Student: What is the starting design, and how does it sit?

Tutor: It is a 91-residue minibinder against a TetR family transcriptional regulator C-terminal domain-containing protein from Myxococcus. Its first helix lies along a hydrophobic surface including target Trp27, Leu35, Leu57 and Phe88, with acidic side chains reaching target Arg85. The other helices cover the flanks. All structures and effects of swaps here are computed, not measured.

Student: I have the target as: MVGMLSQELALSSATVRQAGEGHMEAWVGAVAGLLTEAKRLHPPRVGFDPDAVAWMLYSTWQGSMLVGKTRQRPEMVIENLRQMRTYFQAIQARLTPGAS

And the starting binder, our first incumbent: MKKKKKKKLDVFDLLDAIIETMISLFETFAPKNYGDDDDFYEGGGKASTVEFFKVLFKKVDSELVKTVAEKLYKNGVFTDKEFKEVMKALQ

Here is the predicted structure of the unmutated complex.
Amino acid sequence: MVGMLSQELALSSATVRQAGEGHMEAWVGAVAGLLTEAKRLHPPRVGFDPDAVAWMLYSTWQGSMLVGKTRQRPEMVIENLRQMRTYFQAIQARLTPGAS
Amino acid sequence: MKKKKKKKLDVFDLLDAIIETMISLFETFAPKNYGDDDDFYEGGGKASTVEFFKVLFKKVDSELVKTVAEKLYKNGVFTDKEFKEVMKALQ
Repeated sequence: MVGMLSQELALSSATVRQAGEGHMEAWVGAVAGLLTEAKRLHPPRVGFDPDAVAWMLYSTWQGSMLVGKTRQRPEMVIENLRQMRTYFQAIQARLTPGAS
Repeated sequence: MKKKKKKKLDVFDLLDAIIETMISLFETFAPKNYGDDDDFYEGGGKASTVEFFKVLFKKVDSELVKTVAEKLYKNGVFTDKEFKEVMKALQ
């Protein structure tokens, strides 16, 4: 009885804190999961770490928002994301047949 | 040329969809004034996470997305309401 009540209170408190911190973990975990499955189904011809890439994407997004706010340049977020997309597209183009 | 038929999902096509969704989410939900919602820029608000996946899941293989969404719900990452919203968007 006491253990169940204590666990119930801890779960409720952890659930609230997990939900507050959980959007970062939810985003990164889901993105990493999608990338992991894509890698399994269609292994890329280059080294690819799904967890590291998911964290890099999240960190770039959040860091760009923070730096953009500090610099009063919110367009910096879009600029940085587009640059990342450009780099990944360039790598993809070099690995895809007909990319010469 | 777009390579987004409902086909085999490779990591680069998925990355392209993810980054496109990140851009779209920022354009849709970013506050027009920094003083109005500093939590969005400092914490990436909870609503942003749910909306991100609703948009992304329309772009990728629904079977894969459903599996990931169910795993996140089972692990307590999504609330009941968030899970219902995400699964409804998959219809």

What about the binder swaps Phe26Leu + Asp38Trp? Phe26 touches target Met65, Pro74, Val77 and Ile78, while Asp38 pairs with target Lys69.

Tutor: Predicted affinity is about the same, so the incumbent stays. Leu26 keeps only Val77 and Ile78, but Trp38 covers Met65 and Pro74, perhaps offsetting the lost ring and salt bridge.

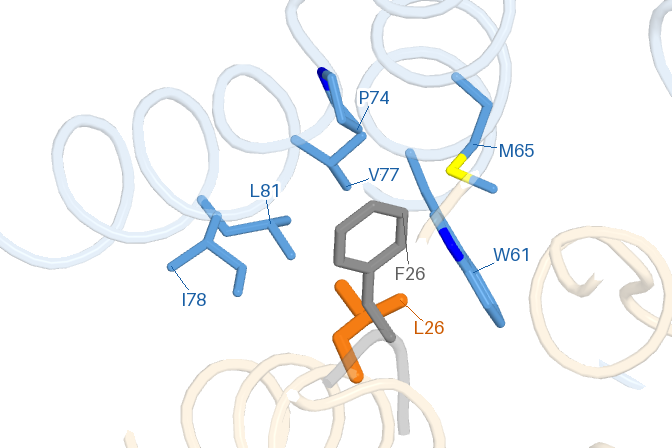
Phe26Leu near target Met65, Pro74, Val77 and Ile78, with the old side chain gray, the new orange and the target blue. Throughout, dashed lines are the polar contacts of just the one model drawn; only those that persist from model to model count as bonds in the text.

Student: Asp10Ala + Gly44Leu? Asp10 grazes target Ala38, His42 and Gln92; Gly44 grazes target His23 and Gln62.

Tutor: This leaves predicted affinity essentially level, and neither swap is kept. Leu44 reaches target Met65, to no evident benefit.

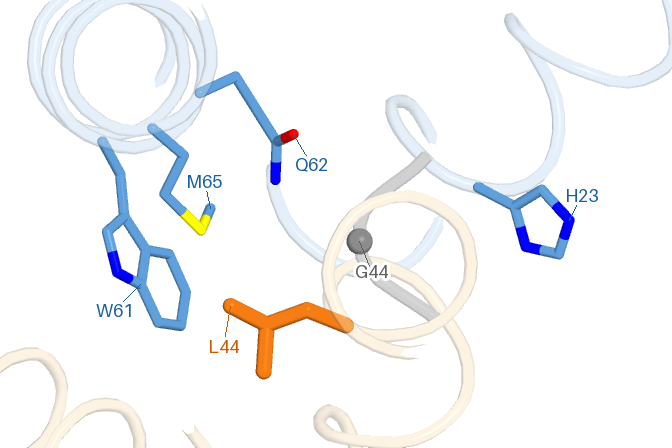
Gly44Leu near target Trp61, Gln62 and Met65.

Student: Ile18Leu + Phe53Tyr? Both residues touch target Trp27, with Ile18 also on Leu35 and Phe53 on Ala30.

Tutor: Predicted affinity is lower. Leu18 trades Trp27 for target Val31, and Tyr53 hydrogen-bonds to Trp27's backbone. That bond may not repay the lost hydrophobic contact.

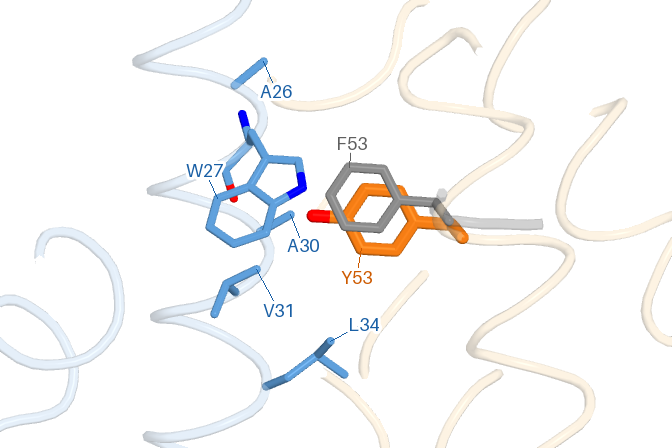
Phe53Tyr near target Trp27, Ala30 and Leu34.

Student: Lys8Tyr + Leu14Met + Phe26Met + Tyr41Phe? On the target, Lys8 meets His42, Leu14 meets Leu34 and Leu35, Phe26 covers the Met65 and Val77 patch, and Tyr41 touches Met65.

Tutor: This mutant has higher predicted affinity and becomes the incumbent. The pose shifts, and Met14 adds target Ala38, Met26 reaches target Trp61, and Phe41 spreads onto target Gly68, Lys69 and Pro74. Tyr8 only brushes His42. Broader nonpolar coverage may explain it, though no single swap can be credited.

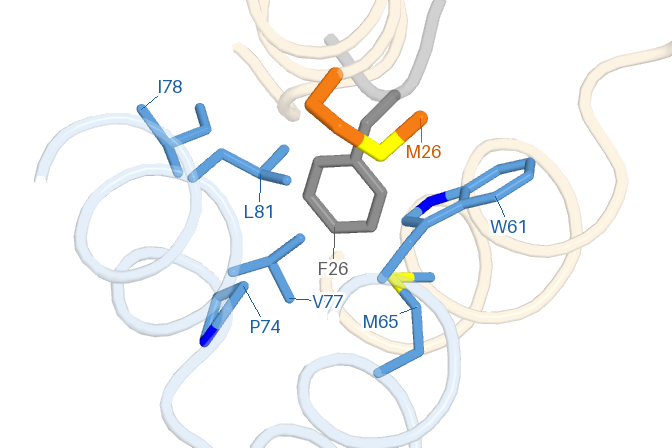
Phe26Met near target Trp61, Val77 and Ile78.

Student: Asp13Arg + Leu15Phe + Met22Gly + Phe41Met? Asp13 hydrogen-bonds to target Gln92. Leu15 sits among target Phe48, Val53, Leu57 and Phe88, Met22 among target Trp27, Leu57, Trp61 and Leu81, and Phe41 on the Met65 patch.

Tutor: Predicted affinity is far lower, and the pose moves. Arg13 loses the bond, Phe15 loses Phe48, and Met41 retains only Met65. Glycine at 22 probably leaves a cavity and destabilizes the helix.

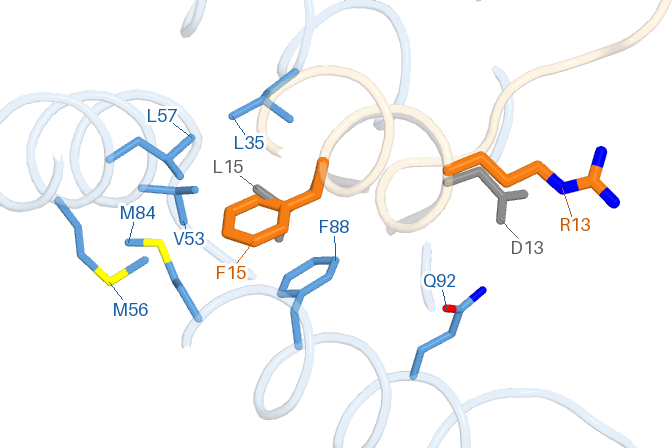
Leu15Phe and Asp13Arg near target Val53, Leu57, Phe88 and Gln92.

Student: Lys2Tyr + Ile23Met + Gly45Tyr + Leu56Ile? Lys2 is free, Ile23 touches target Leu81 and Arg82, Gly45's backbone bonds to target Gln62, and Leu56 touches target Leu34.

Tutor: There is little change in predicted affinity, so the incumbent holds. Met23 adds target Ile78, Tyr45 exchanges the bond for contact with target His23, and Ile56 keeps Leu34. These gains may balance the losses, which include binder Glu27's salt bridge to Arg82.

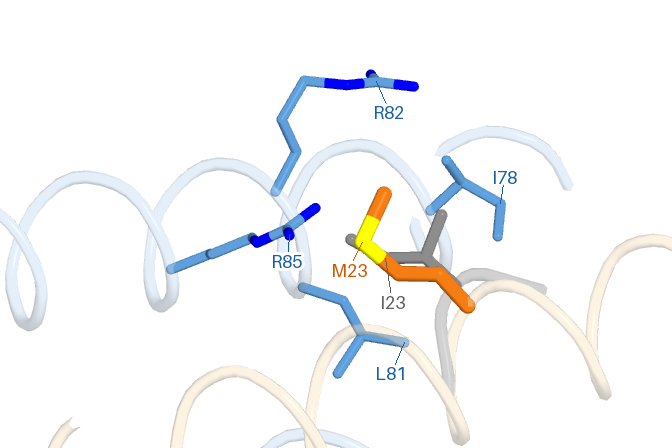
Ile23Met near target Ile78, Leu81 and Arg82.

Student: Asp37Lys + Leu64Phe? Asp37 rests on target Pro74, and Leu64 on target Glu37, Ala38 and Leu41.

Tutor: Predicted affinity is higher, making this the incumbent. Lys37 keeps Pro74 and hydrogen-bonds to target Gln72's backbone, while Phe64 presents a larger surface to the same neighbours. Either could be responsible.

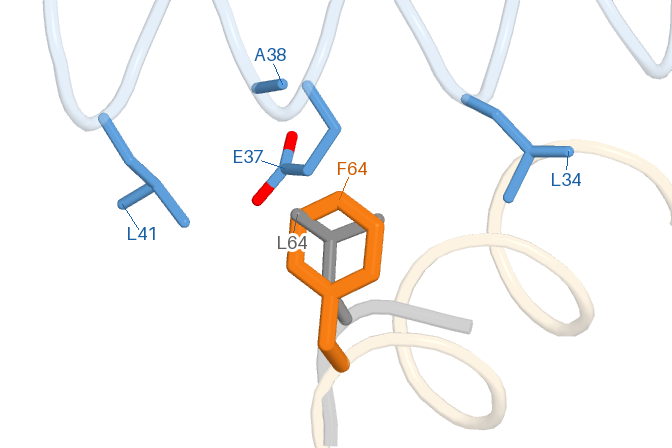
Leu64Phe near target Glu37, Ala38 and Leu41.

Student: Gly45Ala + Lys71Gln? Gly45 has that Gln62 bond, and Lys71 pairs with target Glu37, close to the like-charged target Arg40.

Tutor: The result is much lower predicted affinity. Both the bond and the salt bridge disappear. Since the Tyr45 mutant gave up the same bond without a net penalty, the salt bridge may matter more, unless tyrosine compensated in a way alanine cannot.

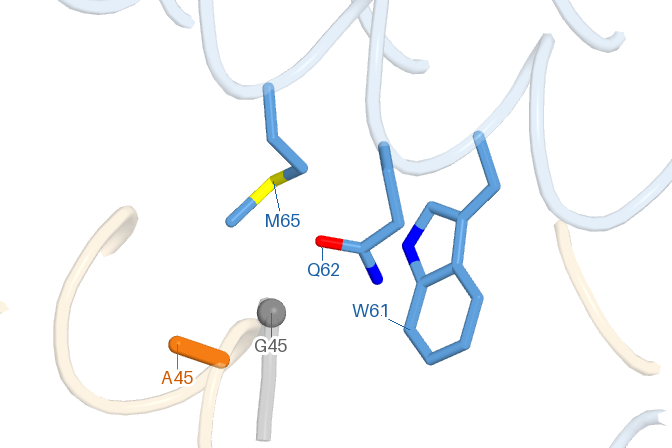
Gly45Ala near target Trp61, Gln62 and Met65.

Student: Glu27Phe + Phe40Ser + Leu56Ser + Leu72Met? On the target, Glu27 pairs with Arg82, Phe40 covers Met65, Pro74 and Val77, Leu56 touches Leu34, and Leu72 touches Ala30.

Tutor: Predicted affinity is far lower, with a shifted pose. Phe27 swaps the salt bridge for target Ile78, and Met72 keeps Ala30. Both serines lose hold of the target, plausibly uncovering hydrophobic surface on either flank.

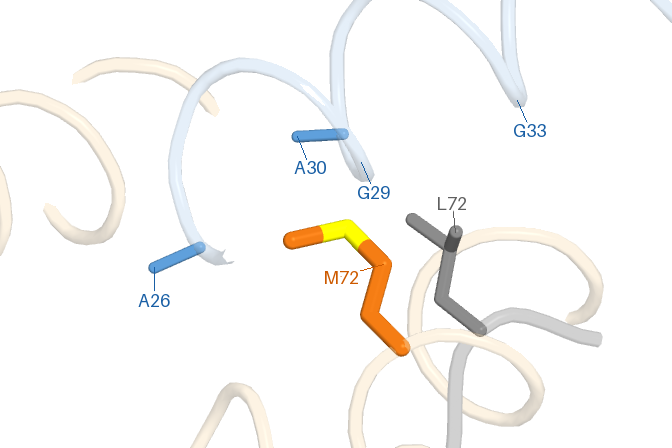
Leu72Met near target Ala26, Gly29, Ala30 and Gly33.

Student: Leu15Met + Glu27Gln + Gly44Trp? Leu15 fills its hydrophobic pocket, Glu27 has its salt bridge, and Gly44 lightly contacts target Trp61 and Met65.

Tutor: Here predicted affinity is much lower. Met15 loses target Leu57, and neutral Gln27 cannot form the salt bridge. Trp44 lies against Trp61 and Met65 but may displace the neighbouring loop, since binder Gly45's bond goes too.

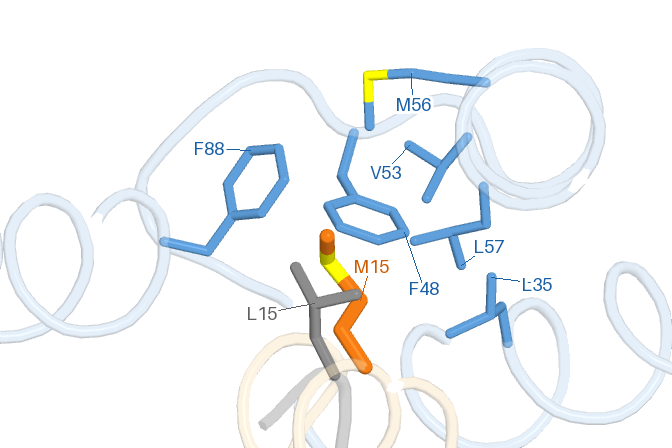
Leu15Met near target Phe48, Val53, Leu57 and Phe88.

Student: Tyr8Glu + Asp10Thr + Met14Val + Gly44Val? Tyr8 now rests on target His42, Met14 touches target Leu34, Leu35 and Ala38, and Asp10 and Gly44 make only glancing contact.

Tutor: Lower predicted affinity follows. Glu8 and Val14 keep their partners, and Thr10 stays peripheral. Val44 meets target Met65, but binder Met26 and Phe40 lose it, and Gly45's bond breaks. Valine's branching may fit poorly where leucine was tolerated.

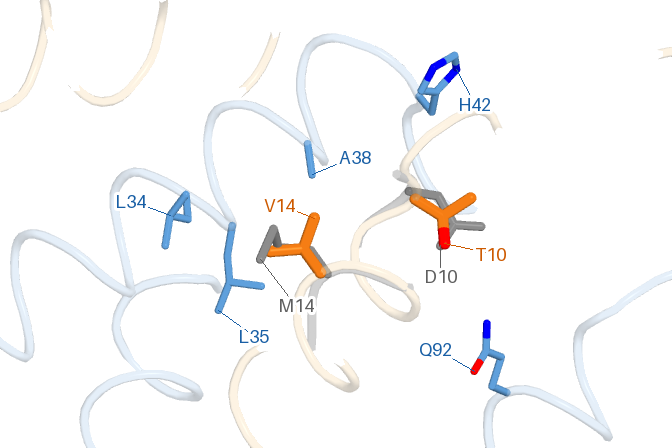
Met14Val and Asp10Thr near target Leu34, Leu35, Ala38 and His42.

Student: Tyr8Lys + Glu42Asp + Lys46Gly + Val77Ile? Tyr8 touches target His42 and Val77 target Ala26; Glu42 and Lys46 skim target Lys69 and His23, respectively.

Tutor: Predicted affinity is lower, although Asp42 gains a salt bridge to Lys69, and Lys8 and Ile77 keep their partners. Gly46 makes no contact and may loosen the loop: binder Gly45 loses its bond and binder Thr49 leaves target Trp27.

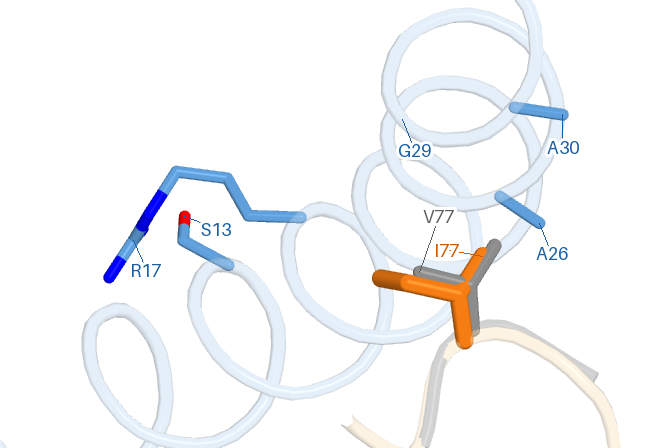
Val77Ile near target Ala26, Gly29 and Ala30.

Student: Phe12Ile + Glu42Ile + Phe53Leu? Phe12 touches target Val46, Phe48, Gln92 and Leu95, Glu42 skims target Lys69, and Phe53 covers target Ala30 and Leu34.

Tutor: The pose shifts and predicted affinity is lower. Ile42 finds target Trp61, but Ile12 loses Val46 and Phe48 while gaining target Phe88, and Leu53 loses Leu34. The smaller side chains seem to lack the rings' reach.

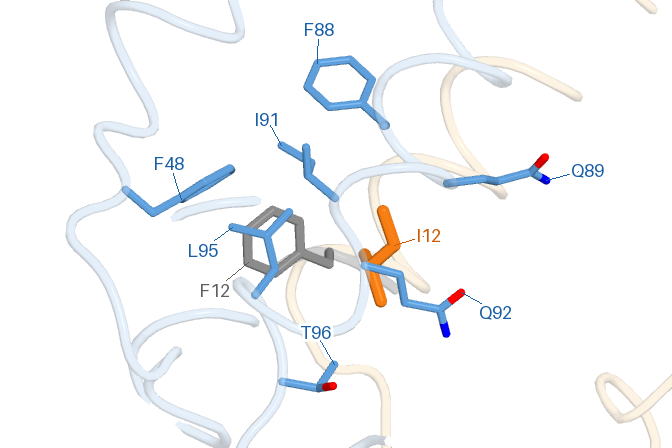
Phe12Ile near target Phe48, Phe88, Gln92 and Leu95.

Student: Leu15Tyr + Gly76Ala? Leu15 touches target Phe48, Val53, Leu57 and Phe88; Gly76 has no steady partner.

Tutor: This mutant's predicted affinity is lower. Ala76 stays free, while Tyr15 trades Phe48 for target Met56. Binder Phe12 and Ile19 also lose contacts, suggesting the ring crowds the pocket.

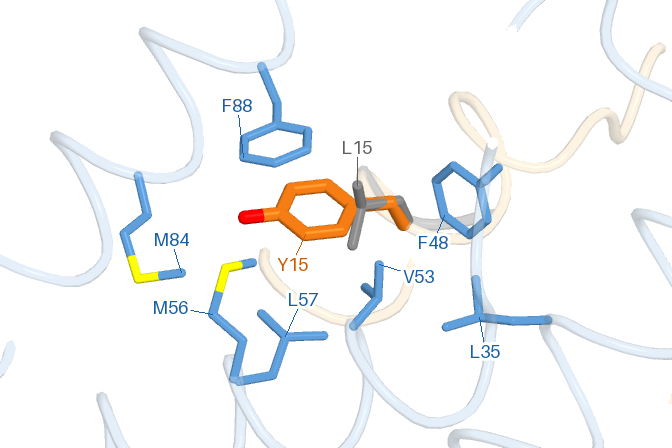
Leu15Tyr near target Phe48, Met56, Leu57 and Phe88.

Student: Asp13Asn + Ala47Ile + Thr49Val? Asp13 bonds to target Gln92, Ala47 touches target Trp61 and bonds through its backbone to target His23, and Thr49 touches target Ala26 and Trp27.

Tutor: With higher predicted affinity, this becomes the incumbent. Asn13 and Val49 keep their partners. Ile47 leaves Trp61 but adds a backbone bond to Trp27, and binder Gly44 gains one to Trp61. A better seated loop, with nonpolar valine beside it, is a plausible cause.

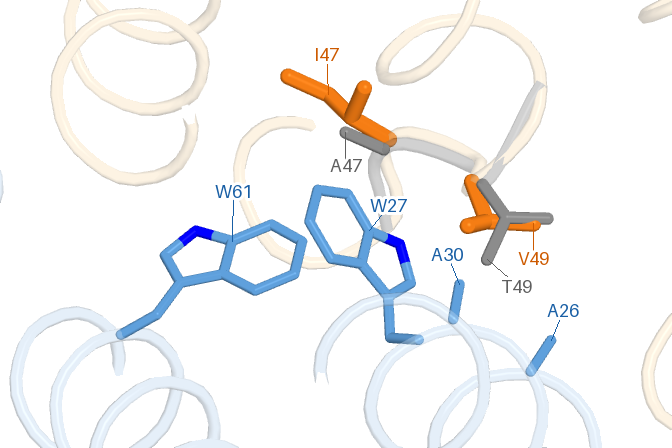
Ala47Ile and Thr49Val near target Ala26, Trp27 and Trp61.

Student: Asp16Leu + Ile23Lys + Met26Lys + Phe52Met? On the target, Asp16 engages Arg85 and Gln89, Ile23 touches Leu81 and Arg82, Met26 touches Trp61, Val77 and Ile78, and Phe52 covers Trp27 and Leu34.

Tutor: Predicted affinity is far lower, and the binder cannot be placed reliably, so its contacts are unknown. Removing an acid and putting lysines against hydrophobic surface near target arginines is probably costly.

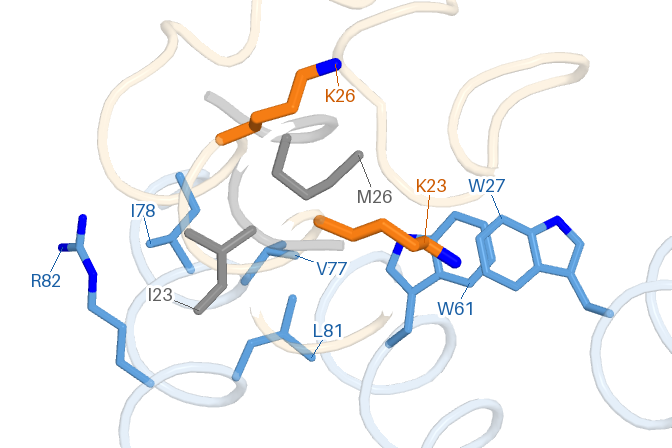
Met26Lys and Ile23Lys laid onto the incumbent's pose, near target Trp61, Ile78, Leu81 and Arg82.

Student: Which design comes out best?

Tutor: The incumbent carrying Lys8Tyr + Asp13Asn + Leu14Met + Phe26Met + Asp37Lys + Tyr41Phe + Ala47Ile + Thr49Val + Leu64Phe. Its interface is confidently modelled, with predicted affinity far higher than at the start.

Its sequence is: MKKKKKKYLDVFNMLDAIIETMISLMETFAPKNYGDKDDFFEGGGKISVVEFFKVLFKKVDSEFVKTVAEKLYKNGVFTDKEFKEVMKALQ

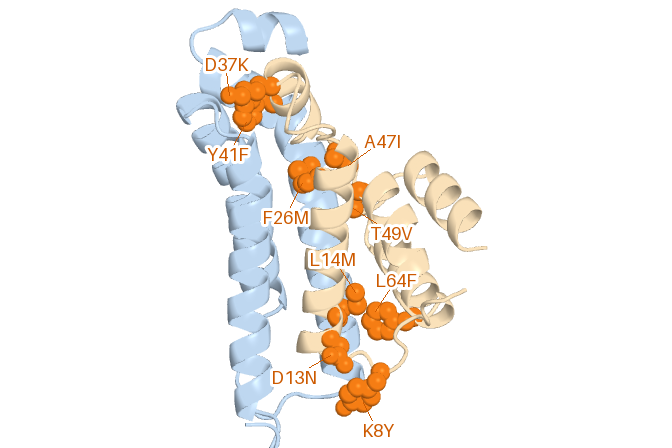
The whole final complex, with the target pale blue, the binder pale orange and changed side chains as orange spheres.

Student: So what does this target want?

Tutor: Swaps came in groups, so individual preferences are inferences. The predictions favor a hydrophobic face on the binder's first helix: aromatic Phe12, leucine at 15, Ile19, and flexible methionines at 14, 22 and 26. On the flanks they favor binder phenylalanines at 40 and 41 near target Pro74, and at 52, 53 and 64 around target Leu34.

Around that core, they favor binder Asp16, Glu20 and Glu27 facing target Arg85 and Arg82, binder Lys71 facing target Glu37, and hydrogen bonds from binder Asn13 and Lys37. Binder Gly44, Gly45 and Ile47 supply backbone bonds.

They argue against rings at binder position 15, tryptophan or valine at 44, shrinking hydrophobic anchors to glycine or serine, and putting positive charge on the hydrophobic face.